The target is the arsenical resistance operon transcriptional repressor ArsD from Arthrobacter.

Target sequence: MPAIRIYEDHADTGAGGPDTDQTLMDLADNVRHLQSLGADIVRYDLASEPAAFTQGEIVRMFMQHIGSKGLPLTTVDGITVGTGTYPNRQQLLTFAGLDKATQE

Starting minibinder: SEEEKIKKFEEKLMKILKIFGRPIPGREPEVEVDFEGINFPKEDYPLIIKAVERVLKNRKLSEREREVLEKLIEYLKRKIKESQ

Structure prediction before any mutation:
């Protein structure tokens, strides 16, 4: 299973209002669903898991050169697939290899 | 100086390209780069454009890296117009 990592700064996104709240609730539901299917998805929050933001070359460089304002950062097997927006359900399925073209 | 700023921006751009310029092998990623999250000073946008133009002209870039920088120039030019 591809290693999907979503690096987030919830302190910054909390200022985004009701639309951001819904996006984060959708993300949580989608991640939980794909995890129940065996997907290797992990979410990291900067305040809660700061060490995770130092444990990969790409995320380390991201924090050094772009910073927390560029979050969220999504990587698959350590390679950037998204910045600044949260992945939607279809994107997560594709990253996990669980879309209908690869599931069947 | 202005030239020193441009060279600093060129170096930062090469680091940003390392972050965004690698496709996932065997998959067609839709990498959305939110340039608003990159903390560039608005007063320096014209200098950043010059730096992007220099990198595009003077460096060997992959097709993906070139695409990222071309999108960045379009973004910066749009933001300059919106602030006028």
């Amino acid at each position: 299973m591809p290693a999907i990592r979503i690096y987030e700064d919830h302190a910054d996104t909390g200022a985004g209002g009701p639309d951001t709240d819904q996006t984060l609730m959708d993300l949580a539901d989608n991640v939980r669903h794909l995890q129940s299917l065996g997907a290797d998805i992990v979410r990291y929050d900067l305040a809660s898991e700061p060490a995770a933001f130092t444990q990969g070359e790409i995320v380390r460089m991201f924090m050094q050169h772009i910073g927390s304002k560029g979050l969220p950062l999504t990587t698959v097997d350590g390679i950037t697939v998204g910045t600044g927006t949260y992945p939607n359900r279809q994107q997560l399925l594709t990253f996990a290899g669980l879309d209908k073209a690869t599931q069947e | 100086s202005e030239e020193e700023k441009i060279k600093k921006f060129e170096e930062k751009l090469m680091k940003i390209l390392k972050i965004f310029g690698r496709p996932i092998p065997g998959r067609e990623p839709e990498v959305e780069v939110d340039f608003e999250g990159i903390n560039f000073p608005k007063e320096d946008y014209p200098l950043i454009i010059k730096a992007v133009e220099r990198v595009l002209k003077n460096r060997k870039l992959s097709e993906r890296e070139r695409e990222v920088l071309e999108k960045l120039i379009e973004y910066l030019k749009r933001k300059i117009k919106e602030s006028q």

Every structure and binding outcome here comes from computation, with no experimental measurement behind it.

Our model suggests that E32Q leaves recognition of the target about the same. The starting design has no reliably predicted position on ArsD, so there are no earlier contacts to compare. In the mutant, Gln32 on the binder's strand only grazes target Gly82 and Thr83. Removing the negative charge while keeping the side chain's size seems to matter little here, and the starting design stays the best design so far.

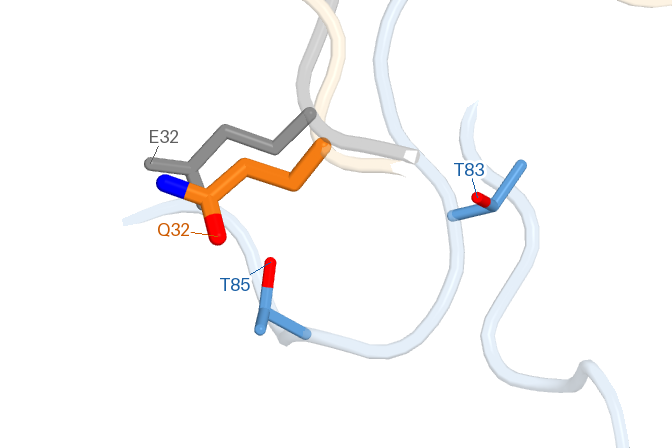
E32Q beside target Thr83 and Thr85, with the old side chain in gray, the new one in orange and target residues in blue. Dashes in these pictures mark polar contacts in a single prediction; a bond that most other predictions lack is treated as absent in the text.

The predicted effect of F20M, R22L and G37D is weaker target engagement than in the best design so far. The binder gives up an aromatic ring in its first helix and a positive charge in the following loop, while a flexible loop glycine becomes acidic. Neither design settles into a dependable pose, so contacts cannot explain the decline. The mutations are dropped.

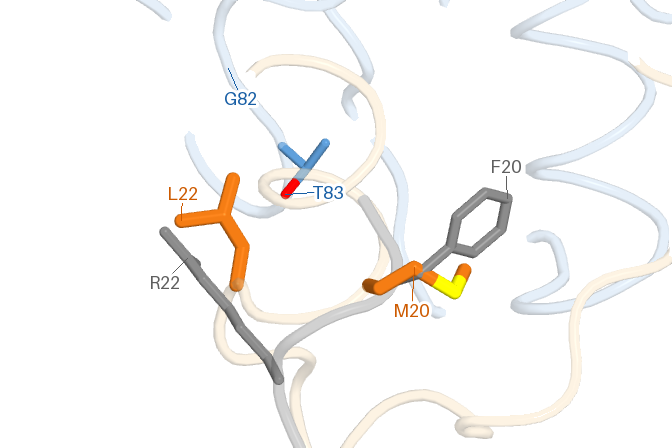
F20M and R22L, with the two binders superimposed and target Gly82 and Thr83 drawn.

According to the prediction, the I19F mutant binds the target worse than the best design so far. A branched aliphatic side chain in the binder's first helix becomes a larger aromatic one. Placement on the target is uncertain both before and after, which leaves the cause open. The binder keeps Ile19.

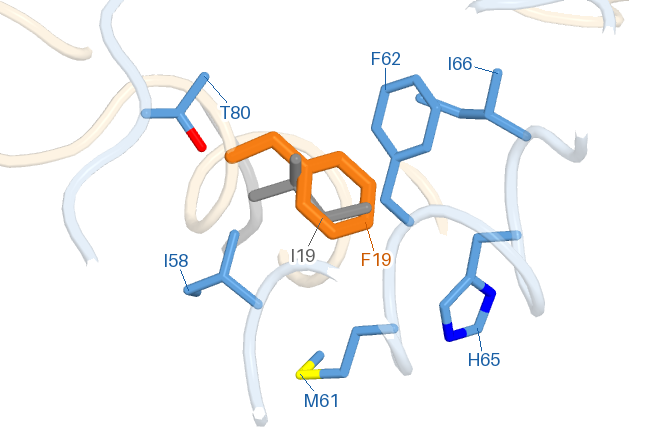
I19F among target Ile58, Met61, Phe62, His65, Ile66 and Thr80.

With F40L, the binder is expected to bind much as before. This loop position stays hydrophobic but loses its ring, and Leu40 makes no lasting contact with the target, which may be why the change matters so little. It is not carried forward.

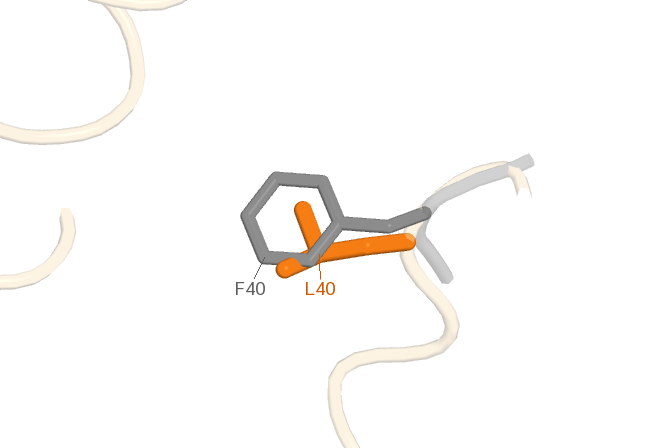
F40L in the superimposed binders, with no target residue near enough to draw.

After F20H, predicted binding to the target is reduced. Histidine puts a smaller, more polar ring in the binder's first helix. Both mutants that replace Phe20 have now fared worse, hinting that its large hydrophobic ring is useful, but there is no trustworthy pose to show why. Phe20 stays.

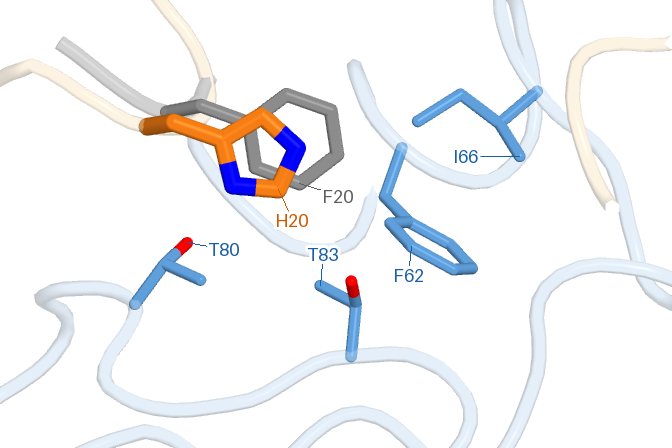
F20H with target Phe62, Ile66, Thr80 and Thr83.

For P29I, the computed effect on binding is strongly favorable. The binder now has a defined position on ArsD, with Ile29, in a loop, resting against Val81 on a target strand and Phe95 on a target helix. Isoleucine probably fits this hydrophobic patch better than proline, and removing the proline ring may also free the backbone leading into the binder's strand. The mutation is made alone, so the gain belongs to it. This mutant becomes the best design so far.

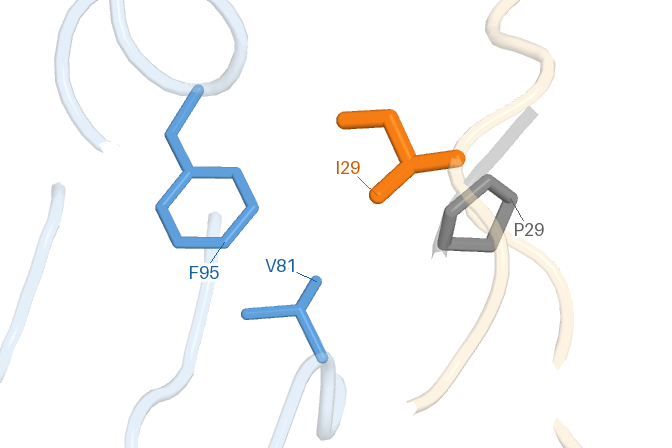
P29I next to target Val81 and Phe95.

Our model suggests that P23G, I29P and V33L together greatly hinder recognition of the target. Binder Pro23 and Val33 only brush target Ile79 and Thr83, respectively, whereas Ile29 sits against target Val81 and Phe95. The mutant can no longer be placed with confidence. Restoring Pro29 undoes the previous gain and is the likeliest cause, though the other mutations may contribute. None is kept.

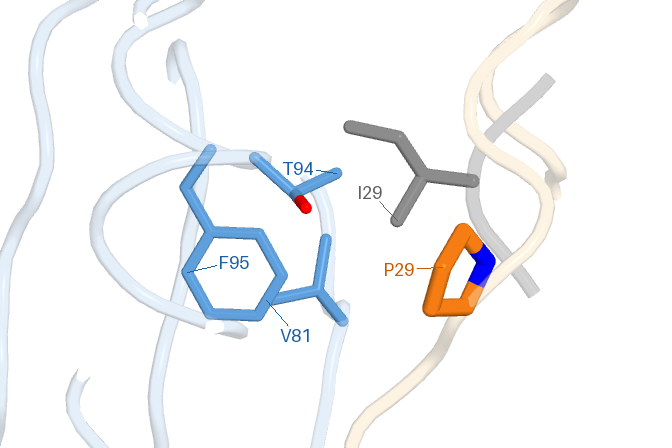
I29P in the superimposed binders, with target Val81, Thr94 and Phe95.

The modelled effect of I29L, E32T and R64Y is much weaker engagement than in the best design so far. Binder Leu29 still meets target Phe95 but touches Thr94 in place of Val81. Binder Thr32 keeps the backbone hydrogen bonds to target Val81 and Thr83 while losing the bond to Gln91. In the binder's third helix, Tyr64 gives up the arginine's faint contact with target Thr80.

Elsewhere, binder Ile19 gains contact with target Ile66, but binder Arg22 loses its salt bridge to target Glu57 and binder Val31 leaves target Thr80. Leucine branches differently from isoleucine and may shift the loop, though the three mutations cannot be separated. All are discarded.

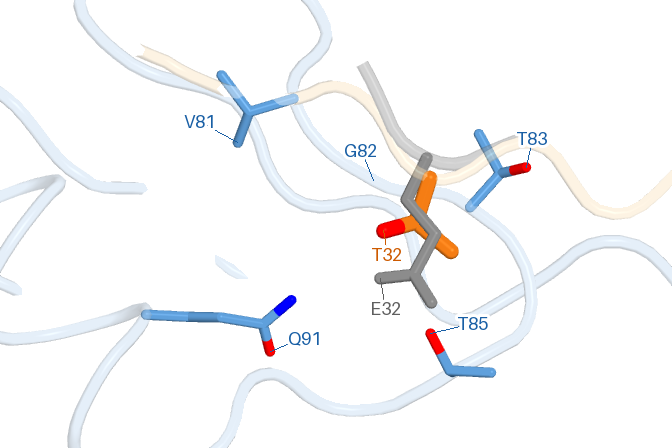
E32T with target Val81, Gly82, Thr83, Thr85 and Gln91.

According to the prediction, the mutant carrying R27E, E32Q and N39D binds far worse than the best design so far. In the binder's loops, Arg27 hydrogen-bonds to the backbone of target Thr94 and Phe95, and Asn39 lies against target Lys69. Neither acidic replacement holds a steady contact. Binder Gln32 keeps the backbone pairing but not the bond to target Gln91. Binder Ile24 also leaves target Val76, and binder Val31 leaves target Thr80 and Val81.

A glutamate side chain cannot donate hydrogen bonds to backbone carbonyls as arginine can, which may loosen the loop. Since E32Q alone is about neutral in the starting design, suspicion falls mainly on the two new acids. The mutant is set aside.

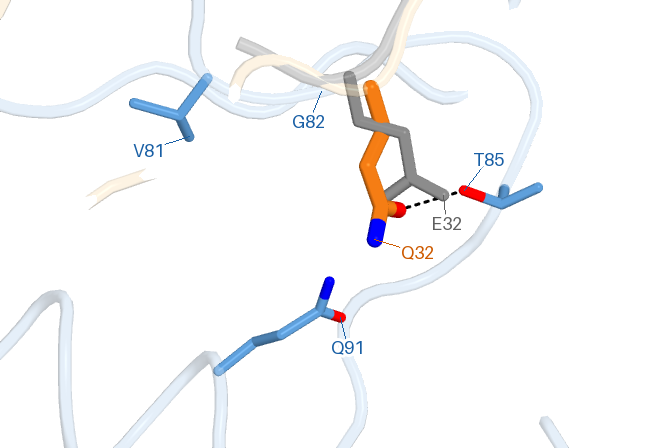
E32Q with target Val81, Gly82, Thr85 and Gln91.

With L56M, the binder is expected to hold the target about as well as before. The position lies in the binder's second helix, and neither leucine nor methionine makes a persistent target contact. A conservative hydrophobic swap outside the interface plausibly changes little. Leu56 is retained.

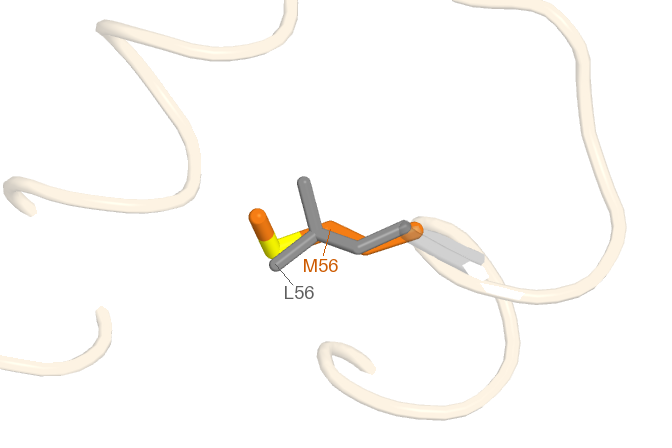
L56M, with no target residue close enough to be shown.

After P25L, E32N and I38K, predicted binding is sharply reduced. Beforehand, binder Pro25 skims target Ile79, binder Glu32 bonds to target Val81, Thr83 and Gln91, and binder Ile38 leans on target Ile66. The mutant has no reliable pose. A charged lysine facing hydrophobic Ile66 is one plausible cost, and asparagine's poor preference for strands is another, but neither is tested alone. The best design so far stands.

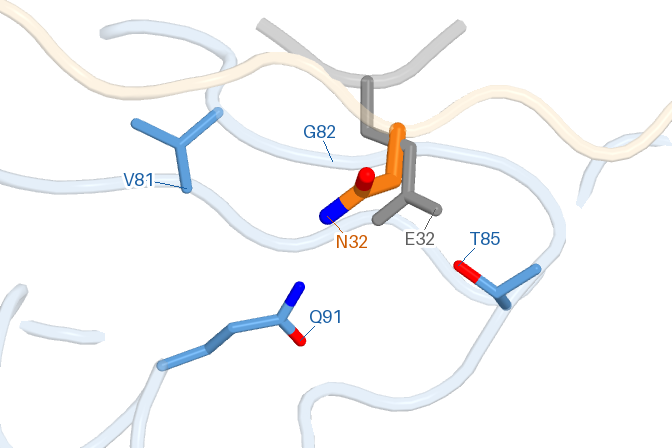
E32N near target Val81, Gly82, Thr85 and Gln91.

For K15Y, K18M and F20R, the computed effect on binding is strongly unfavorable. All three lie in the binder's first helix, where Lys15 rests on target His65, Lys18 on target Met61, and Phe20 on target Ile66, Thr80 and Thr83. The mutant's placement becomes uncertain. Arginine would bring a charge into the space a nonpolar ring occupies, a suspected cause that agrees with the earlier losses on replacing Phe20. The lysine mutations may share the blame, and all three are dropped.

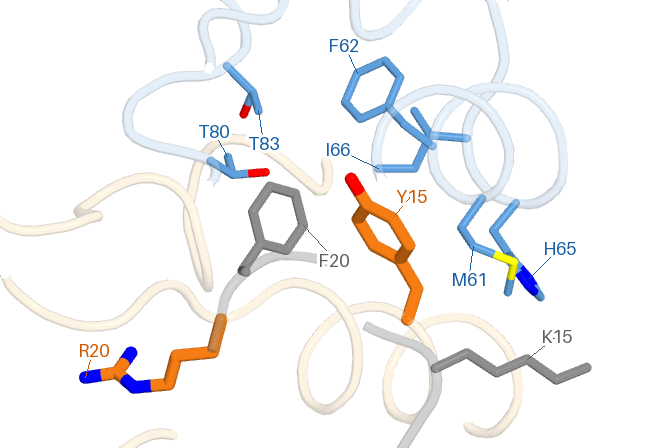
F20R and K15Y with target Met61, Phe62, His65, Ile66, Thr80 and Thr83.

Our model suggests that K15H, D34S and G37F severely hinder recognition of the target. Binder His15 touches target Met61 as well as His65, and binder Phe37 presses on target Lys69 and Gly70, which the glycine only grazes. On the binder's strand, however, Asp34 makes a backbone hydrogen bond to target Thr83 and fits against Gly84, while Ser34 scarcely reaches either. Binder Ile24 also loses target Val76. The added packing apparently cannot make up for a looser strand and loop, and the mutant is not kept.

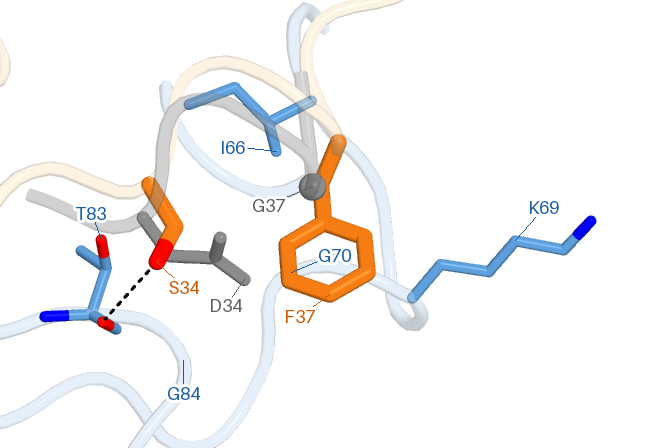
G37F and D34S with target Ile66, Lys69, Gly70, Thr83 and Gly84.

The predicted effect of R22F, V31Y and E32N is a large drop in engagement relative to the best design so far. Binder Phe22 contacts target Ile79 but cannot replace the salt bridge to Glu57. Binder Tyr31 keeps target Val81 and loses Thr80, while binder Asn32 pairs with the backbone of target Thr83 but no longer Val81. Binder Ile29 moves from target Val81 to Thr94, and binder Ile24 leaves target Ile79. The bulky rings may push the loop out of alignment with the target strand, although no single cause is isolated. These mutations are discarded.

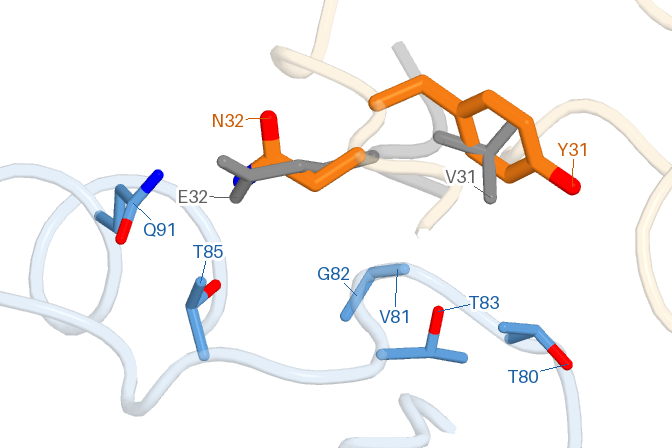
E32N and V31Y with target Thr80, Val81, Gly82, Thr83, Thr85 and Gln91.

According to the prediction, I19F, now made in the presence of Ile29, gives far worse binding than the best design so far. Binder Ile19 nestles against Met61 and Phe62 on a target helix and makes a backbone hydrogen bond to target Thr80. With Phe19, no dependable pose remains. The same single mutation loses in both backgrounds, suggesting that the ring is too large or poorly shaped for this site. Ile19 stays.

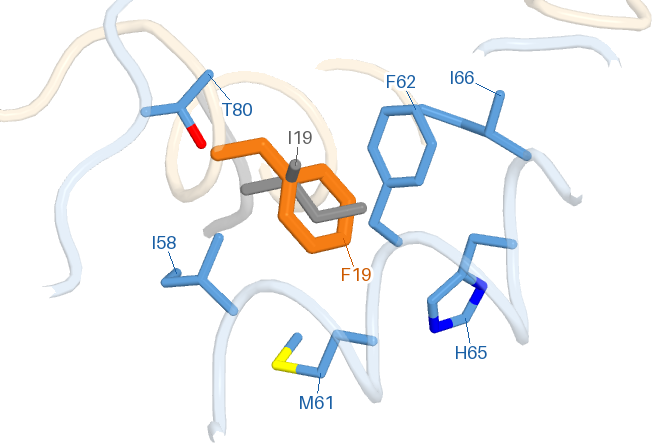
I19F with target Ile58, Met61, Phe62, His65, Ile66 and Thr80.

With I16Y, E32Q and V33I, the binder is predicted to bind the target more tightly. In its first helix, Ile16 has no stable target contact, whereas Tyr16 reaches target Ile66. Binder Gln32 preserves the backbone pairing with target Val81 and Thr83 without the bond to Gln91, and binder Ile33, like the valine, only brushes target Thr83. The new aromatic contact is a reasonable explanation, but I16Y is not tested alone. All three mutations are carried forward.

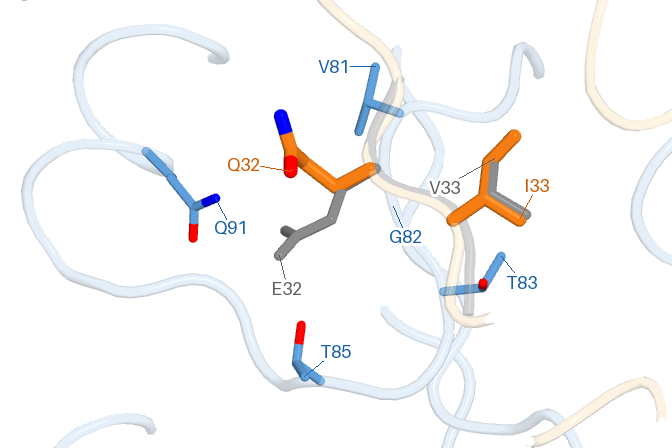
E32Q and V33I with target Val81, Gly82, Thr83, Thr85 and Gln91.

This last mutant is the best design overall. It differs from the start by I16Y, P29I, E32Q and V33I, has a confidently modelled interface and is predicted to bind far better.

Final sequence: SEEEKIKKFEEKLMKYLKIFGRPIPGREIEVQIDFEGINFPKEDYPLIIKAVERVLKNRKLSEREREVLEKLIEYLKRKIKESQ

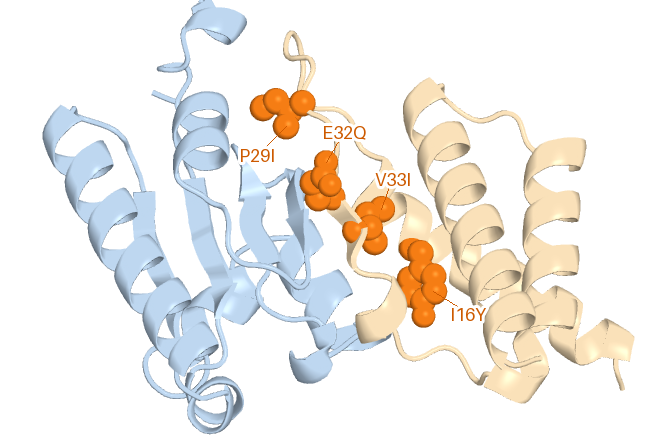
The whole final complex, with the target in pale blue, the binder in pale orange and the side chains that differ from the start as orange spheres.

The predictions favor a binder that pairs a strand with the ArsD strand at Val81 and Thr83 and covers the hydrophobic surfaces around it. The clearest preference is for isoleucine at binder position 29, against target Val81 and Phe95. Nearby, aliphatic Ile24 and Val31 of the binder cover target Val76, Ile79, Thr80 and Val81. Binder Gln32 and Asp34 supply the backbone pairing. Position 32 accepts glutamate or glutamine, so its bond to target Gln91 appears dispensable.

In the binder's first helix, the predictions favor branched Ile19 against target Met61 and Phe62, and aromatic Phe20 against target Ile66, Thr80 and Thr83. Binder Tyr16 and Ile38 add packing around target Ile66. Polar side chains complete the interface: binder Arg22 forms a salt bridge with target Glu57, binder Arg27 bonds to the backbone of target Thr94 and Phe95, and binder Lys15, Lys18 and Asn39 rest on target His65, Met61 and Lys69, respectively.

Single mutations argue against proline at binder position 29, phenylalanine at 19 and histidine at 20. With less certainty, because the evidence comes from combined mutations, the predictions also disfavor replacing Arg22 or Arg27, placing a charge at 20 or 38, enlarging Val31, or shortening the side chains at 32 and 34. Extra contacts do not appear to pay when they come at the expense of the loop's existing contacts or the strand pairing.